The target was calmodulin.

Target sequence: MAEQLTEEQIAEFKEAFALFDKDGDGTITTKELGTVMRSLGQNPTEAELQDMINEVDADGNGTIDFPEFLSLMARKMKEQDSEEELIEAFKVFDRDGNGLISAAELRHVMTNLGEKLTDDEVDEMIREADIDGDGHINYEEFVRMMVSK

Starting binder sequence: PKTEAEALREILLGGDPIPVLNLYAHHRVVGEALIRRGVSPRGAADEVEAKLNRHQAIFDELVAEGRVNADVRMAFETVDRHVRIYIDNLRAQ

Backbone model:
């Protein structure tokens, strides 16, 4: 599997970054990170943005250079690929086309293979995934929830 | 109560790829639970990788015996690939 960004992707990311690198010094502010990412079609949460900032701004100077930005984007793109591929795999095997998996079946897998998980941890995951409490989980939303953590 | 290995064998031999795809959620939740309990991201990655390696050994055995259908094989390989991406991301933190 190709783990690296293509030249076309790097060029696209560089163009977006450059719009916010007003001084031409090769940096953007951490406050601008979300805006740059949104210009590239991403929609990070505030928690995700804070995690990214903490990762690259270890010295607390409030700036991000392009190599740091590129590293963050490479990781984000891998997570998106995982999300899309997993959703497609569920769709291929969703013979009814209803977009749902059984909460009871998911709990069974989590409990039987989750000797390192407490009942409370499994219950919390099932509650988050089964939003309306009807025993069915929208697998598209579930995969997106899992990947964003 | 079943062992982890017995439970996994039942899932892989059951012929249904959906429970196999649910293994992705299992590995992710294990990693996140460890982090919530205070384990470092690298430590969580090591534990998830050890678990995934045990699952893969069982999978490889069943494949060599000709007991895994194509759908289940595709589902498990998809899960393995994407759990390893998660592991790599944890280690990059």
């Amino acid at each position: 599997m190709a783990e690296q960004l293509t030249e076309e992707q790097i060029a696209e990311f560089k163009e977006a970054f450059a719009l916010f690198d007003k001084d031409g010094d090769g940096t953007i502010t951490t406050k601008e990170l979300g805006t740059v990412m949104r210009s590239l079609g991403q929609n990070p949460t505030e928690a995700e943005l804070q995690d990214m900032i903490n990762e690259v701004d270890a010295d607390g100077n409030g700036t991000i250079d392009f190599p740091e930005f590129l590293s963050l984007m490479a990781r984000k793109m891998k997570e998106q690929d995982s999300e899309e591929e997993l959703i497609e795999a569920f769709k291929v095997f969703d013979r009814d086309g209803n977009g749902l998996i059984s909460a009871a079946e998911l709990r069974h897998v989590m409990t039987n293979l989750g000797e390192k998980l407490t009942d409370d941890e499994v219950d919390e995951m099932i509650r988050e995934a089964d939003i309306d409490g009807d025993g069915h989980i929208n697998y598209e939303e579930f995969v997106r929830m899992m990947v964003s953590k | 109560p079943k062992t982890e290995a017995e439970a996994l064998r039942e899932i892989l031999l059951g012929g249904d790829p959906i429970p196999v795809l649910n293994l992705y959620a299992h590995h992710r939740v294990v990693g996140e639970a460890l982090i919530r309990r205070g384990v470092s991201p690298r430590g969580a990655a090591d534990e998830v990788e050890a678990k995934l390696n045990r699952h893969q050994a069982i999978f490889d055995e069943l494949v060599a015996e000709g007991r895994v259908n194509a759908d289940v094989r595709m589902a498990f390989e998809t899960v393995d690939r994407h759990v390893r991406i998660y592991i790599d991301n944890l280690r990059a933190q």

All structures and binding outcomes here were computed, and none was measured in an experiment.

Round 1 made the binder mutations K2P and H82D. Loop residue K2 had no lasting target contact, while H82 on helix 4 hydrogen-bonded to target S82 and E85 and lay against L86. With both applied, predicted binding was enhanced, and the variant became the running best. P2 stayed clear of the target. D82 kept target S82 and L86 but put a negative charge near E85, so the contacts did not explain the gain.

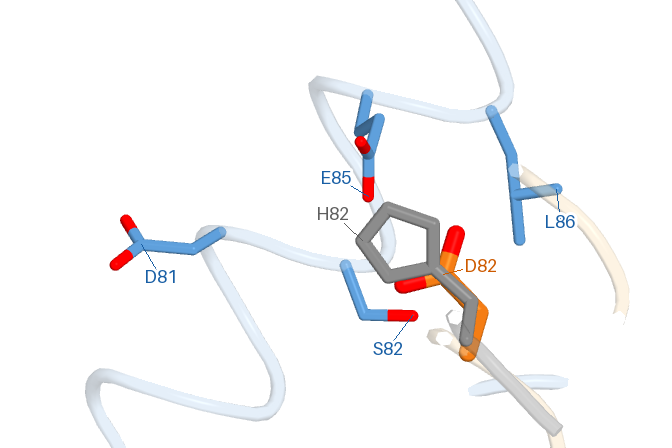
H82D beside target S82, E85 and L86, with the old side chain gray, the new one orange and target residues blue. Only one of the repeated predictions is pictured each time, with dashes for its possible hydrogen bonds; the discussion ignores those that don't recur across predictions.

Round 2 tried R81K and I85V on helix 4. R81 formed a salt bridge with target E85, and I85 rested on target K78. The variant was predicted to roughly keep the affinity of the running best and was not carried forward. K81 retained the bridge and V85 the contact, as might be expected of conservative swaps.

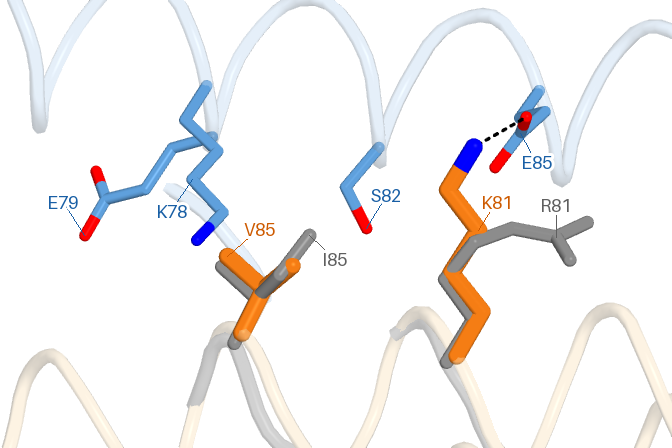
R81K and I85V with target K78, S82 and E85.

Round 3 combined H26R and D88E. H26 on helix 2 sat against target M110 and L113, and D88 grazed target K78. The pair rendered the binder far less potent in the prediction and was dropped. No reliable complex emerged. Arginine's charge may have suited the methionine and leucine surface poorly.

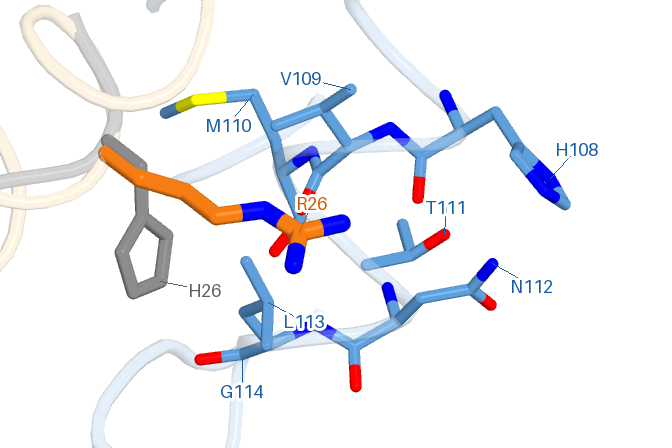
H26R overlaid on the earlier pose, near target M110 and L113.

Round 4 introduced P17A, R37L and R54K. P17 contacted target F93, R37 bonded to the target's K116 backbone and E121 side chain, and R54 brushed target E115. Modelled binding was much looser, and the running best stayed. The binding position was uncertain, but leucine could make neither of R37's polar bonds, one plausible cost.

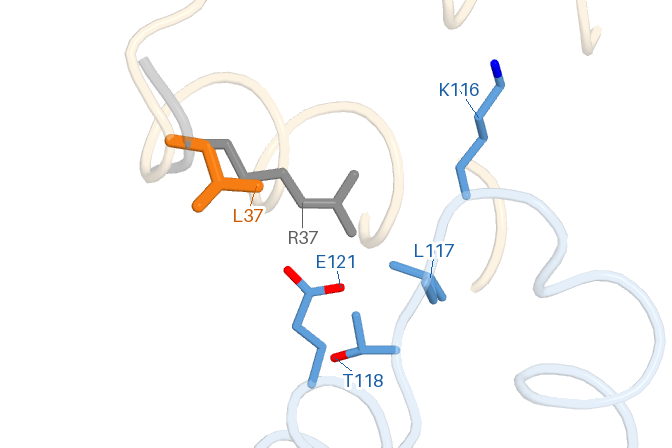
R37L overlaid on the earlier pose, near target K116 and E121.

Round 5 paired A33H with K51V. A33 lightly touched target L117 and E121, and K51 on helix 3 hydrogen-bonded to the target's L113 backbone. The pair was predicted to be strongly detrimental and was discarded. Without a trustworthy structure, crowding by histidine and loss of the lysine's bond were both possible causes.

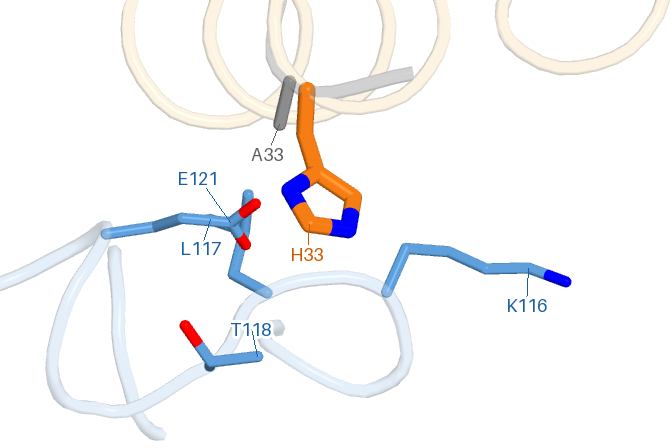
A33H overlaid on the earlier pose, near target L117 and E121.

Round 6 tested I11Y and P17L. I11 on helix 1 skimmed target V109 and L113, and P17 lay on target F93. Predicted affinity decreased sharply, so neither was kept. The complex could not be placed reliably. Tyrosine may have been too bulky, or the start of helix 2 may have needed proline's rigidity.

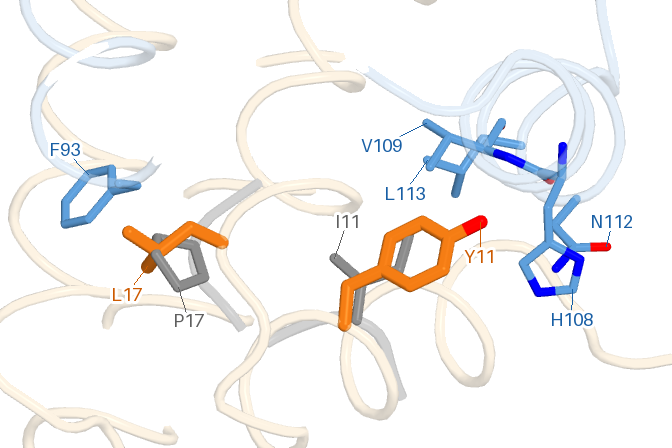
I11Y and P17L overlaid on the earlier pose, near target F93, V109 and L113.

Round 7 applied N22L and D88E. N22 on helix 2 faced target L106 and V109, while D88 only just reached target K78. With these mutations, computed binding was enhanced, giving a new running best. L22 kept those neighbors and added target F90 and E105, and the longer E88 formed a salt bridge with target K78. Leucine probably suited this largely nonpolar pocket better than an amide, though its share was not isolated. The result also pointed to H26R as the problem in round 3.

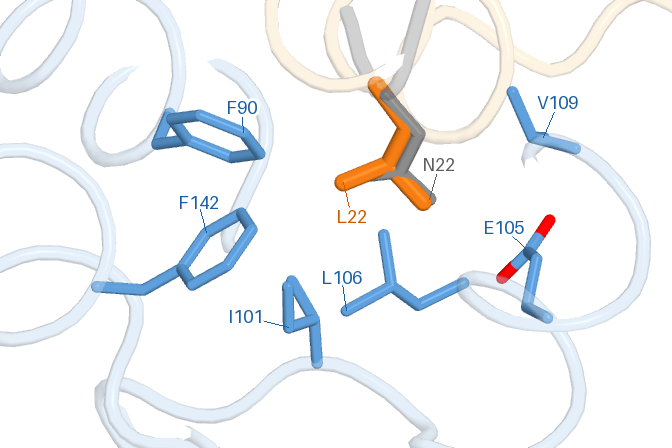
N22L among target F90, E105, L106 and V109.

Round 8 made D71E and T78E on helix 4. D71 touched target F93, and T78 touched target E85. The variant was expected to lose much of its affinity and was set aside. No dependable pose was found, but repulsion between the new E78 and target E85 was a plausible cause.

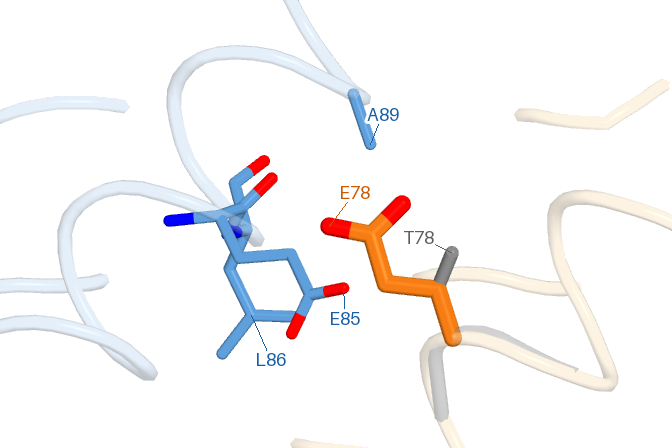
T78E overlaid on the earlier pose, near target E85 and A89.

Round 9 brought together P17M, H26D and R37E. P17 rested on target F93, and H26 contacted target M110 and L113 and bonded to the V109 backbone. R37 held target K116 and E121. The mutations rendered the binder much less potent in the model and were rejected. The pose was unresolved. D26 would have put a charge on a hydrophobic patch, and E37 would have faced the like charge of target E121.

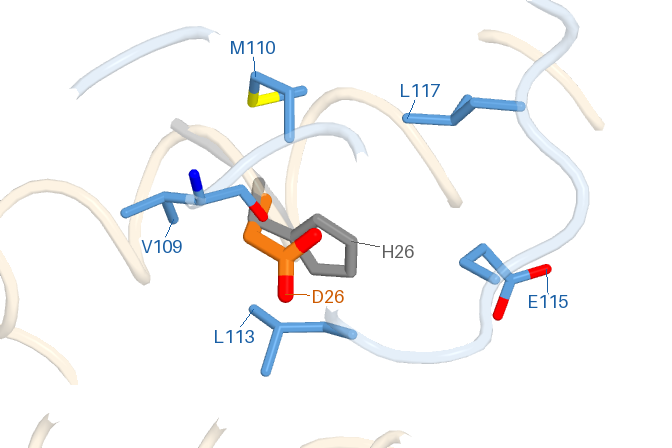
H26D overlaid on the earlier pose, near target V109, M110 and L113.

Round 10 tried A25V, V29K and R37K, all on helix 2. A25 met target F142, V29 met target M110, L117 and M146, and R37 bonded to target K116 and E121. Predicted binding became far looser, and none was retained. With no credible complex to inspect, one guess was that burying K29's charge among nonpolar side chains was costly.

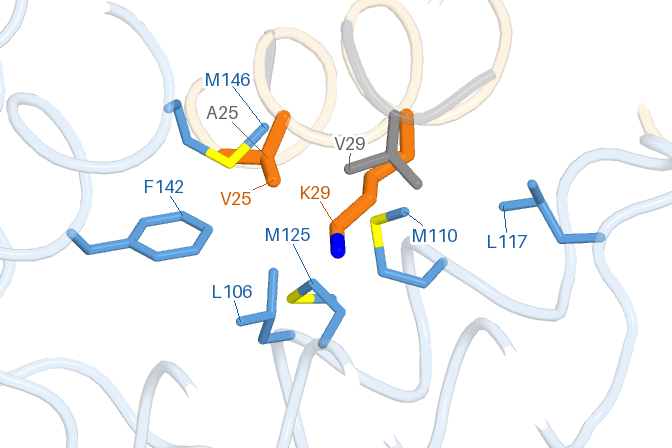
A25V and V29K overlaid on the earlier pose, near target M110, L117, F142 and M146.

Round 11 introduced L23T, I85F and E88D. L23 grazed target V109 and L113, I85 grazed target K78 and S82, and E88 was salt-bridged to target K78. The set was predicted to be about neutral, leaving the running best in place. T23 settled against target L113 and F85 against target K78, E79 and S82, while D88 lost the bridge. Either these changes offset each other or the bridge mattered little.

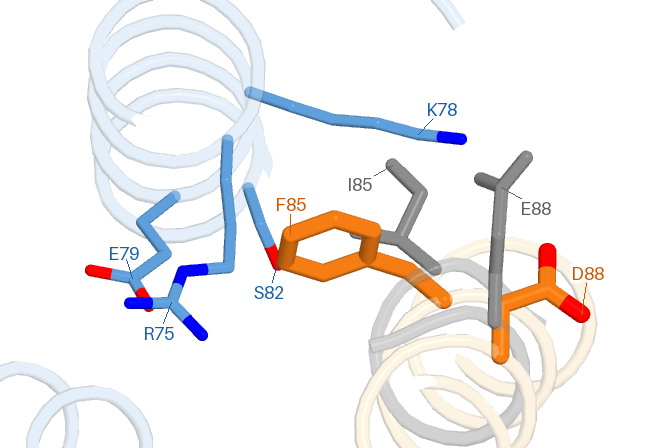
I85F and E88D with target K78, E79 and S82.

Round 12 combined V29E and R81H. V29 sat among target M110, L117 and M146, and R81 paired with target E85. The variant's computed affinity fell steeply, and it was dropped. No convincing pose resulted. Burying a charge at position 29 may again have been costly, and histidine was unlikely to preserve the salt bridge.

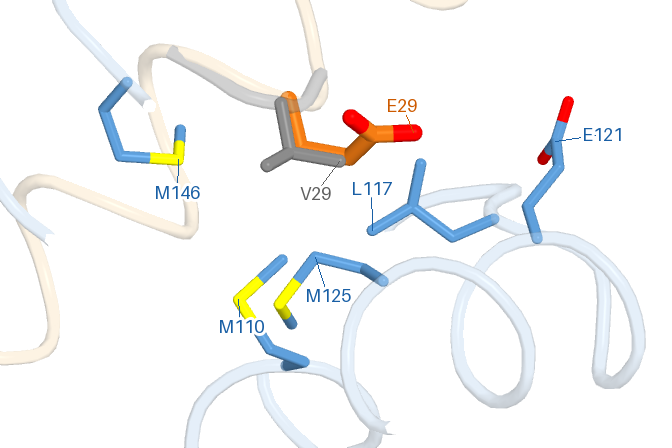
V29E overlaid on the earlier pose, near target M110, L117 and M146.

Round 13 tested H26Y, V29Q and N89L. H26 lay on target M110 and L113 and bonded to the V109 backbone, and V29 touched target M110, L117 and M146. N89 contacted target R75 and hydrogen-bonded to E79. With all three applied, predicted binding was enhanced, and this became the running best.

Y26 extended its packing to target L117 and bonded to the L113 backbone, which binder K51 no longer did. Q29 exchanged target M146 for M125, and L89 lay along target R75 and K78. No mutation could be credited alone, but the patch facing binder positions 26 and 29 seemed to accept uncharged polar groups where it had not accepted charges.

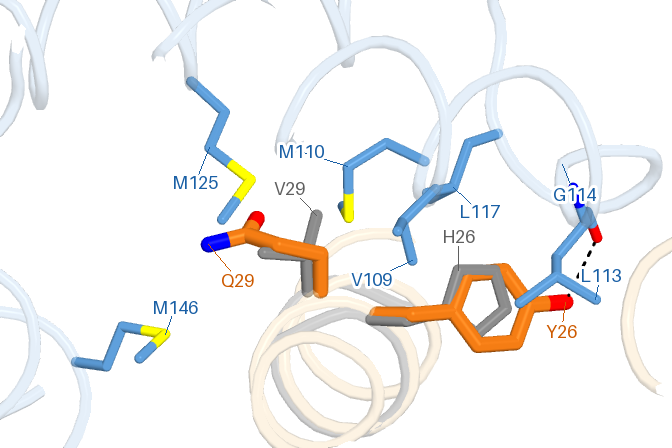
H26Y and V29Q among target M110, L113, L117 and M125.

Round 14 made A25F, M74E and T78I. A25 contacted target F142 and M146, M74 target F93, and T78 target E85. The variant was expected to have about the same affinity and was not adopted. F25 reached further, to target F90, L106, M125 and V143. E74 stayed on target F93, and I78 added target A89. Binder L21 and Y24 lost contact with target F93 and M146 respectively, perhaps cancelling the extra packing.

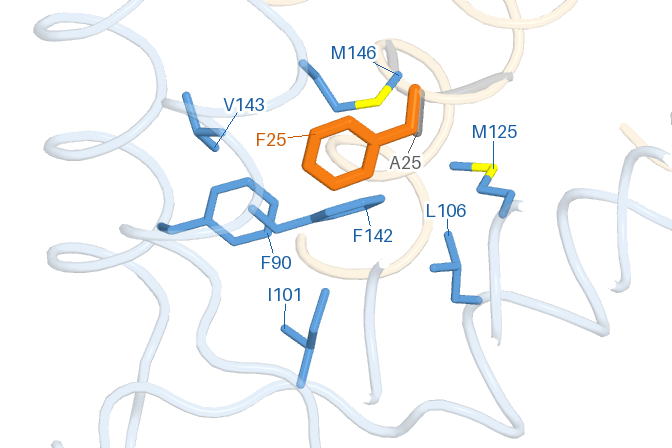
A25F among target F90, L106, M125, F142 and M146.

Round 15 applied L8F, I18K and P19S. L8 brushed target L113, I18 lay against target F90 and F93, and P19 touched target E105. The mutations left the binder neither clearly more nor less potent in the prediction and were not kept. F8 remained peripheral, K18 lost target F90, and S19 gained a hydrogen bond to target E105, which may have compensated.

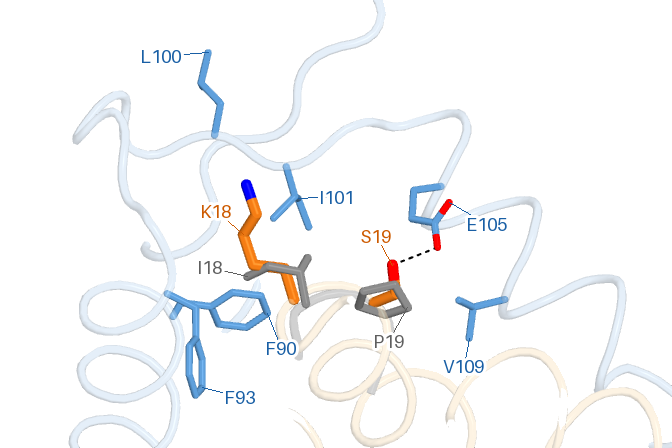
I18K and P19S with target F90, F93 and E105.

Round 16 tried L21Y, R36E and E47L. L21 nestled against target A89, F90 and F93, R36 skimmed target E121, and E47 formed a salt bridge with target K116. Modelled binding was much looser, and the running best stood. The structure was too uncertain to assign a cause. Tyrosine may have overfilled the site, E36 may have repelled target E121, and L47 could not form the bridge.

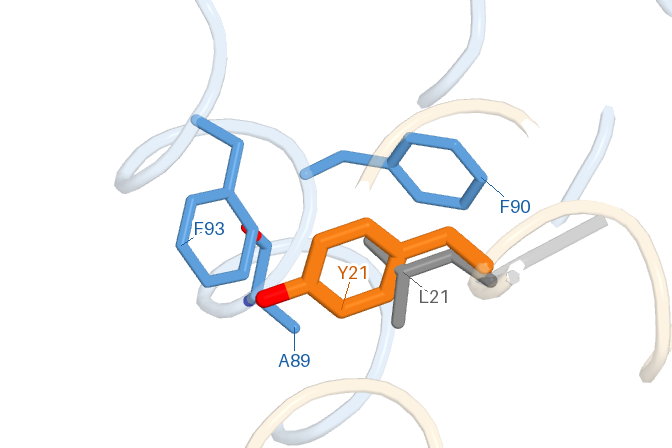
L21Y overlaid on the earlier pose, near target A89, F90 and F93.

The best design overall came from round 13 and carried K2P, N22L, H26Y, V29Q, H82D, D88E and N89L. It had a confidently modelled interface and was predicted to bind far better than the starting design.

Final binder sequence: PPTEAEALREILLGGDPIPVLLLYAYHRQVGEALIRRGVSPRGAADEVEAKLNRHQAIFDELVAEGRVNADVRMAFETVDRDVRIYIELLRAQ

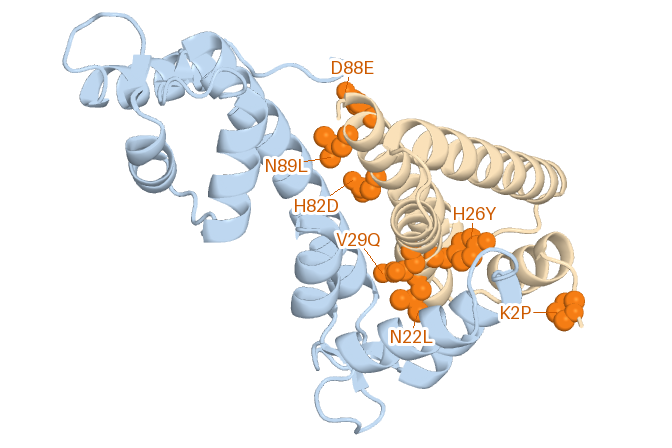
The final complex, with the target pale blue, the binder pale orange and side chains that differ from the start as orange spheres.

The predictions favored a binder whose helix 2 covered calmodulin's hydrophobic surface. That meant leucines at binder positions 21 and 22 near target F90, and uncharged residues at 26 and 29, best seen as tyrosine and glutamine, against target M110 and L117. Position 25 had room for phenylalanine, without a net gain. Around this core, the favored designs kept binder R28 on the target's M146 and V147 backbone, R37 at target E121, E47 at target K116, and a positive residue at 81 facing target E85. Binder positions 85 and 88 were more forgiving.

The predictions argued against a charge of either sign at binder positions 26 and 29, and against replacing P17 or R37, even R37 with lysine. They also cast doubt on glutamate at 78 and tyrosine at 11 or 21. Each of these was tried only alongside other mutations, so the repeated patterns carried more weight than any single round.